Target, an Imm45 family immunity protein from Acinetobacter rudis (possibly a single domain of it): MWQLLEECERDLVWSGTVLRIFIKHKTEFYYTDQIVDLMFFNNPFCDYGSIGLIMISGAKAGYVELMFPPEAYGLDTLYAIQKSWLVDNLHEHLHLDKANDKVFIKDNISVLPFI

Starting design, a minibinder of 76 residues: MEKFPSADIRTEEGKEEAIRIIEYIFDELGRPHLAFNWLLRVASQDPELFFSLLRLYVRLGGNPSKEALVEWVRSQ

Predicted starting complex, target first:
Amino acid sequence: MWQLLEECERDLVWSGTVLRIFIKHKTEFYYTDQIVDLMFFNNPFCDYGSIGLIMISGAKAGYVELMFPPEAYGLDTLYAIQKSWLVDNLHEHLHLDKANDKVFIKDNISVLPFI
Amino acid sequence: MEKFPSADIRTEEGKEEAIRIIEYIFDELGRPHLAFNWLLRVASQDPELFFSLLRLYVRLGGNPSKEALVEWVRSQ
């Protein structure tokens, strides 16, 4: 199930979480009426600034779209991004229009320990 | 808002434009990751550029500097 990012009650967003973005405003990087799916991923070779968003749909699947700055991370964690930072900053970093381009977050993907 | 056009950094004209944009974001906006994320999208035009830039990010410990990004653009 998908919910609007700003309506999500989570304080932190963990690696493996998926966003869906409905792009209604054309930019240098996106066409109108485009849907893109992005996944939070963790780069194991970085001890600092290791979380980013990777495209998981369309012709650019596998491309990293952004890396998160230090101020976006949750306090005392290297593994989660503050939802509040996403609401305030994500559109700018992805060159999206906050008024027209809607961001949805998928219900929690299970992060259970490997059995 | 701060929407920046793409640049073709495989050309000398595109490199000059990219450097101007990077310097503006660092010097006027003070936002290193905004500059890096813009450049990452520009670099996605060519897989070799894309992976080269990601390797730079790792070498910098996830902390992009104006000098490192400008040097990277010039070296392409």
């Amino acid at each position: 199930m998908w919910q609007l990012l700003e309506e999500c009650e989570r304080d932190l967003v963990w690696s493996g979480t998926v966003l869906r973005i409905f792009i209604k405003h054309k930019t240098e990087f996106y066409y109108t009426d485009q849907i893109v799916d992005l996944m939070f991923f963790n780069n194991p070779f970085c001890d600092y600034g290791s979380i980013g968003l990777i495209m998981i749909s369309g012709a650019k699947a596998g491309y990293v779209e952004l890396m998160f700055p230090p101020e976006a991370y949750g306090l005392d964690t290297l593994y989660a991004i503050q939802k509040s930072w996403l609401v305030d900053n994500l559109h700018e970093h992805l060159h999206l229009d906050k008024a027209n381009d809607k961001v949805f977050i998928k219900d929690n993907i299970s992060v259970l320990p490997f059995i | 808002m701060e929407k920046f056009p793409s640049a073709d950094i495989r050309t000398e004209e595109g490199k000059e434009e990219a450097i101007r944009i990077i310097e503006y974001i660092f010097d006027e906006l003070g936002r290193p990751h905004l500059a890096f994320n813009w450049l990452l999208r520009v670099a996605s035009q060519d897989p070799e550029l894309f992976f080269s830039l990601l390797r730079l990010y790792v070498r910098l410990g996830g902390n992009p500097s104006k000098e490192a990004l400008v040097e990277w653009v010039r070296s392409q």

The site centers on a stretch of the target from Tyr63 to Pro70, which includes a short strand, and a neighboring stretch from Glu92 to His95. The binder lays its second helix across them, with its third helix alongside. Every structure and binding effect described here comes from computation rather than measurement. Each candidate is compared with the parent, the best design up to that point.

The first candidate carries L40A, and the predicted verdict is strongly destabilizing for binding. In the parent, Leu40 on the second helix rests against the target's Val64. With alanine there, no reliable complex can be modelled. A methyl group probably falls short of the valine, leaving a gap where nonpolar surfaces used to meet.

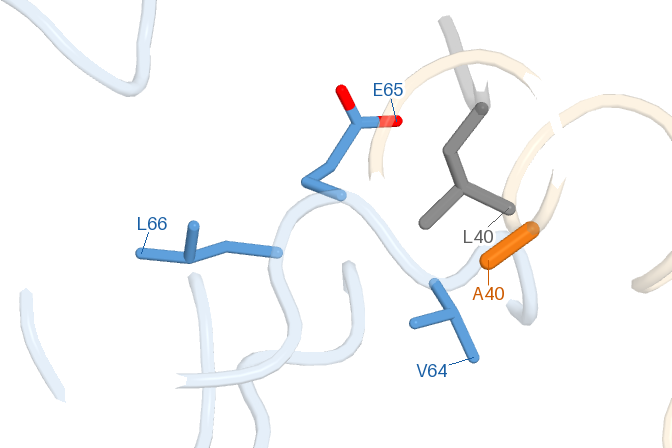
L40A beside target Val64, Glu65 and Leu66, with the old side chain in gray, the new one in orange and the target's residues in blue. Each close-up shows one of several predicted models, with close polar atoms joined by dashes; the text follows the consensus of the predictions, so the two can differ.

N37T is worth a look, because it is predicted to impair binding severely. Asn37, on the same helix, lies against the target's Leu66 and hydrogen bonds to His93 and the backbone of Met67. The mutant finds no convincing binding position. Threonine is also polar, but it is shorter and branches close to the backbone, so it probably cannot bridge these partners as the amide does.

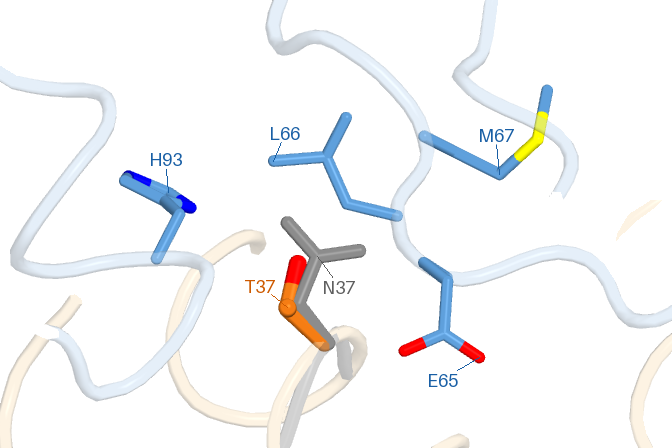
N37T overlaid on the parent's pose, near target Leu66, Met67 and His93.

Introducing N37M is expected to lower binding sharply, and it too leaves the complex unresolved. Methionine has ample reach and could suit the target's Leu66, but it cannot replace the amide's hydrogen bonds. Nonpolar contact alone seems insufficient here.

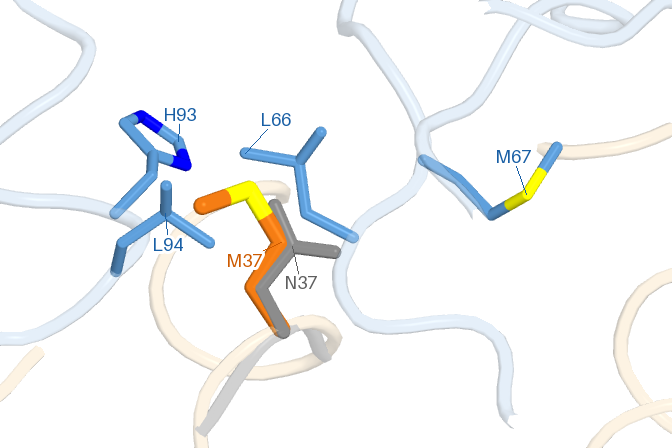
N37M overlaid on the parent's pose, near target Leu66, Met67, His93 and Leu94.

K3P probably makes a much worse binder, with no dependable placement on the target. Lys3, in the binder's opening loop, only grazes the target's His25 and the run from His95 to Asp97. Such light contacts do not explain the loss. Proline removes a positive charge and restricts the backbone, and either might matter.

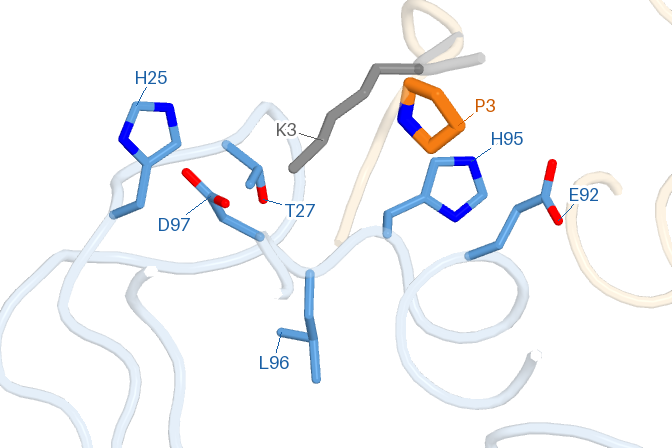
K3P overlaid on the parent's pose, near target His25, His95, Leu96 and Asp97.

For N37H, the computed verdict is strongly destabilizing, and no trustworthy complex emerges. Like asparagine, histidine can donate and accept hydrogen bonds. Its ring is bulkier, however, and may fit less easily between the target's Met67 backbone and His93.

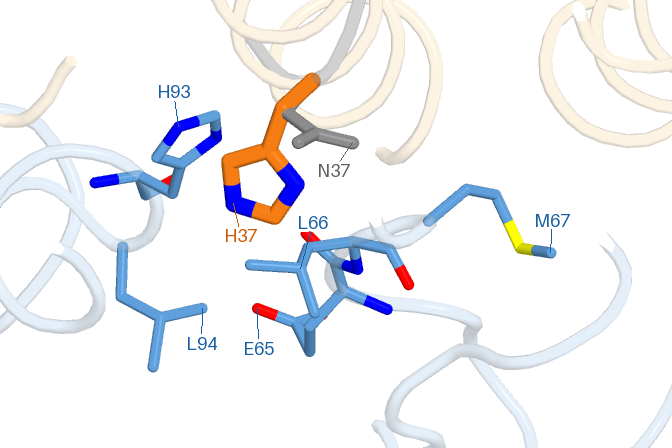
N37H overlaid on the parent's pose, near target Leu66, Met67 and His93.

L34P deserves attention because it greatly impairs predicted binding. Leu34 normally leans on the target's Glu92 and His93, whereas the mutant has no well-defined docked position. Proline gives up much of leucine's nonpolar surface and lacks a backbone NH, so it may both weaken this contact and distort the second helix.

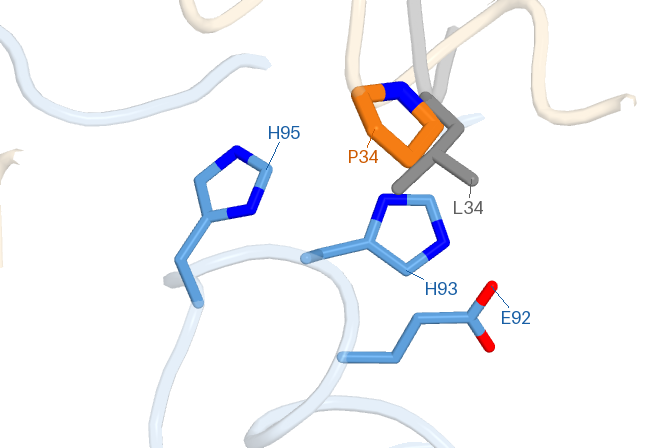
L34P beside target Glu92, His93 and His95.

Introducing L34H and L40F together is expected to lower binding steeply, and the complex cannot be modelled with any certainty. Histidine puts a polar ring where leucine met the target's Glu92 and His93, while phenylalanine puts a larger, rigid group next to its Val64. Either could be a poor fit, and this candidate cannot tell us which.

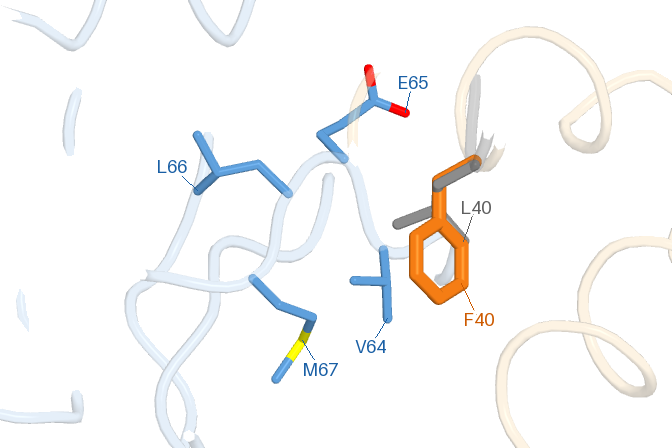
L40F overlaid on the parent's pose, near target Val64, Glu65, Leu66 and Met67.

F50N probably makes a much better binder. Phe50, on the third helix, lies against the target's Tyr63 and Val64. Asparagine keeps the tyrosine contact and adds a hydrogen bond to the backbone of Val64, while the binder's Pro47 now also meets Tyr63. The likely lesson is that even a hydrophobic residue offers polar backbone atoms, which a small amide can satisfy and a phenyl ring cannot. This candidate becomes the parent.

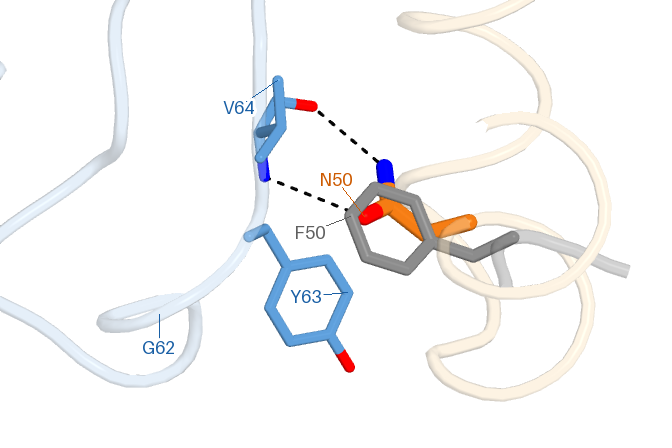
F50N beside target Gly62, Tyr63 and Val64.

For F4Y, the predicted verdict is roughly neutral. Phe4, in the opening loop, only brushes the target's Phe29 and His95, whereas tyrosine settles against His95. The binder's Glu2 also gains packing and a backbone hydrogen bond at target Glu28, and its Lys3 forms a salt bridge with target Glu92. A richer set of contacts need not mean a better design, perhaps because ordering a loop has a cost. The parent is unchanged.

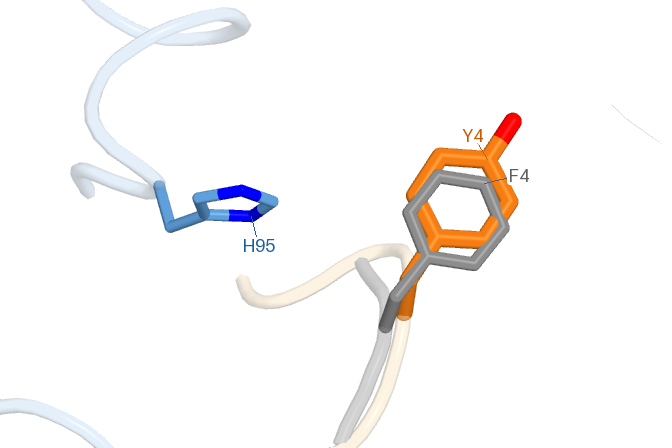
F4Y beside target His95.

L49I is worth a look, because it improves predicted binding. Neither leucine nor isoleucine at this third-helix position makes lasting contact with the target, so the interface offers no direct explanation. The altered branching might adjust the binder's own packing next to Asn50. L49I joins F50N in the parent.

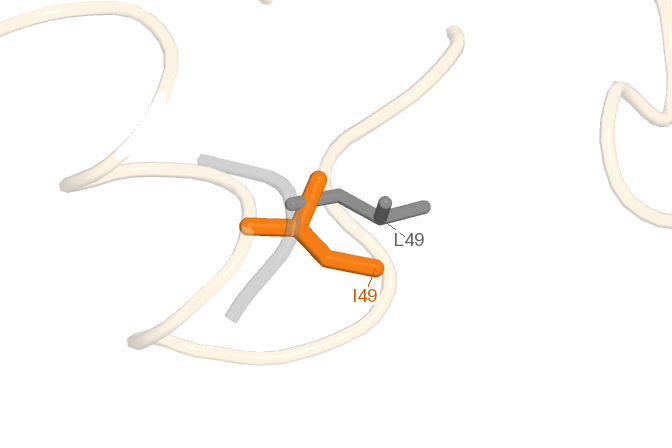
L49I, with no target residue near enough to be drawn.

Introducing S6T should leave predicted binding about where it is. In the parent, Ser6 touches the target's Phe29 and hydrogen bonds through its backbone to Glu28. Threonine preserves this arrangement and adds some packing against Glu28. A backbone bond depends little on the side chain, which may explain the tolerance. The mutation is not kept.

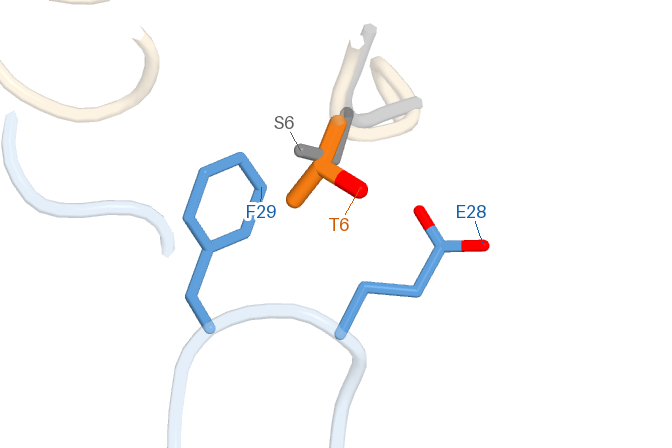
S6T beside target Glu28 and Phe29.

F51E with V58I probably makes a better binder. Both lie on the third helix. Position 51 has no persistent target contact as either phenylalanine or glutamate, and Val58's contact with the target's Phe45 gives way to a glancing one between Ile58 and target Tyr48. These contacts do not account for the gain, and neither mutation can be credited separately. Both pass into the parent.

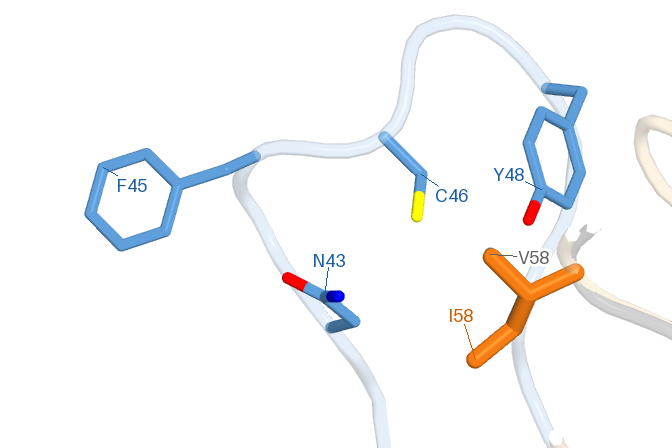
V58I beside target Asn43, Phe45, Cys46 and Tyr48.

For P5V with L40M, the computed verdict is strongly destabilizing. Position 5 skims the target's Glu28 and Phe29 before and after. Leu40 now covers target Val64 and Glu65, but methionine retains only Val64. The binder's Arg41 shifts its hydrogen bond from the backbone of target Phe29 to that of Leu94, and its Met1 leaves target Glu92. A flexible methionine may fit less snugly, though losing proline could equally loosen the opening loop.

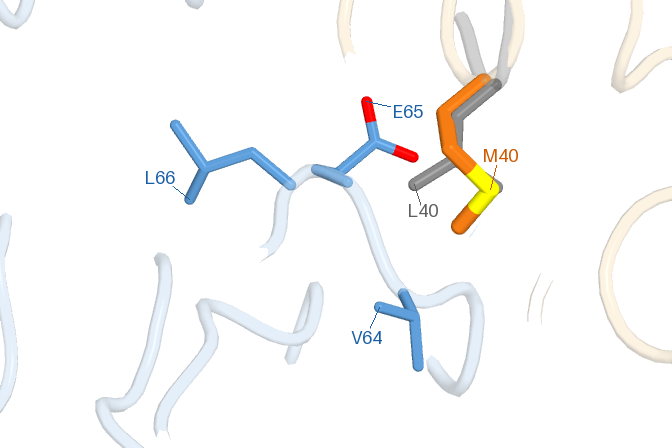
L40M beside target Val64, Glu65 and Leu66.

Y57W merits a look because it is predicted to impair binding badly. Tyr57, on the third helix, sits against the target's Met67. Tryptophan keeps that contact, reaches target Gly49 and hydrogen bonds to its backbone. Farther off, the binder's His33 trades target Phe68 for Pro70, Leu40 picks up target Leu66, and Ser44 loses target Tyr63. The larger ring appears to buy its local gains by shifting the rest of the interface.

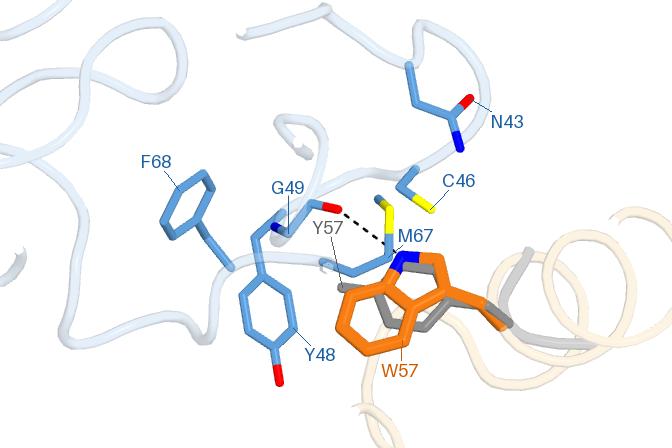
Y57W beside target Tyr48, Gly49, Met67 and Phe68.

Introducing N37H, this time into the current parent, is expected to lower binding. Now a complex can be modelled, in which histidine reproduces asparagine's contacts with the target's Leu66, Met67 and His93 and also packs against His93. The binder's Arg31 gains a hydrogen bond to that same histidine, and its Arg41 abandons the backbone of target Phe29 for those of Glu65 and His93. Meanwhile, binder His33 loses target Phe68 and Leu40 loses target Val64. The ring can evidently form the right bonds, but its bulk seems to displace its neighbors.

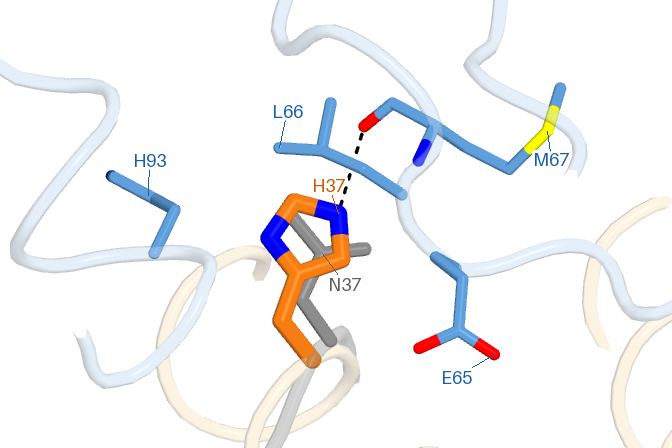
N37H beside target Glu65, Leu66, Met67 and His93.

M1K with Q45I probably makes a far worse binder, with no credible bound arrangement. In the parent, Met1 rests on the target's Glu92, and Gln45, in the loop after the second helix, just reaches target Tyr63. Lysine beside glutamate and isoleucine beside tyrosine both look reasonable chemically. The old contacts do not explain the result or show which mutation causes it.

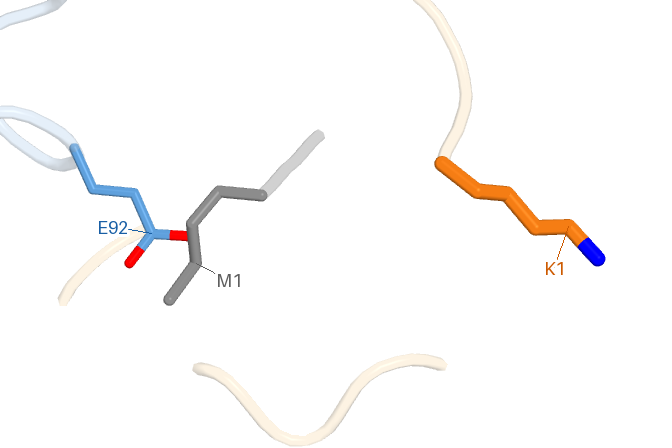
M1K overlaid on the parent's pose, near target Glu92.

For F4L with F36R, the predicted verdict is strongly destabilizing, and the binder cannot be placed reliably. Phe4 has only a faint contact with the target's Phe29, while Phe36, on the second helix, lies against target Met67. Putting a charged arginine on that nonpolar surface is a plausible cause, but a contribution from F4L cannot be excluded.

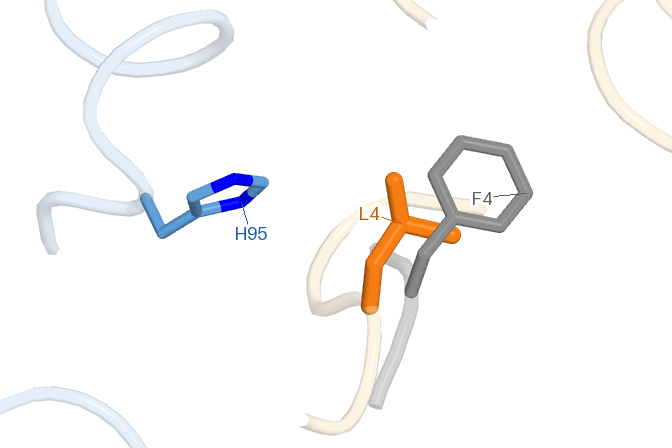
F4L beside target His95.

The best design overall combines L49I, F50N, F51E and V58I, all on the third helix. It is predicted to bind far better than the starting design, and its interface is modelled with confidence.

Final design: MEKFPSADIRTEEGKEEAIRIIEYIFDELGRPHLAFNWLLRVASQDPEINESLLRLYIRLGGNPSKEALVEWVRSQ

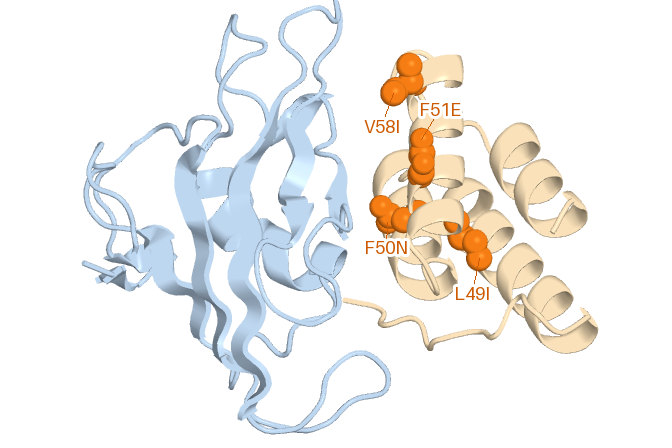
The final complex, with the target in pale blue, the binder in pale orange and the side chains that differ from the start as orange spheres.

For this target, the predictions favor compact amides that reach the backbone in and beside its strand, surrounded by well-fitted nonpolar side chains. Binder position 37 does best as asparagine, linking the target's Met67 backbone to His93, and position 50 does much better as asparagine than as phenylalanine, bonding to the target's Val64 backbone. They also favor keeping leucine at 40 against target Val64, leucine at 34 against target Glu92 and His93, and tyrosine at 57 against target Met67. Phe36 also covers that methionine, though it is never changed alone.

The modelled interface further draws on the binder's Arg31 and Arg41, which form salt bridges with target Glu92 and Glu65, and on its His33, Trp38 and Leu54, which meet target Phe68, His95 and Val64 respectively. None of these is tested by mutation. Away from the main contacts, the predictions support isoleucine at 49 and the pairing of Glu51 with Ile58, and they tolerate conservative changes at 4 and 6. They argue against threonine, methionine or histidine at 37, alanine at 40, tryptophan at 57 and proline at 3 or 34, and against assuming that an added contact helps when established ones are lost elsewhere.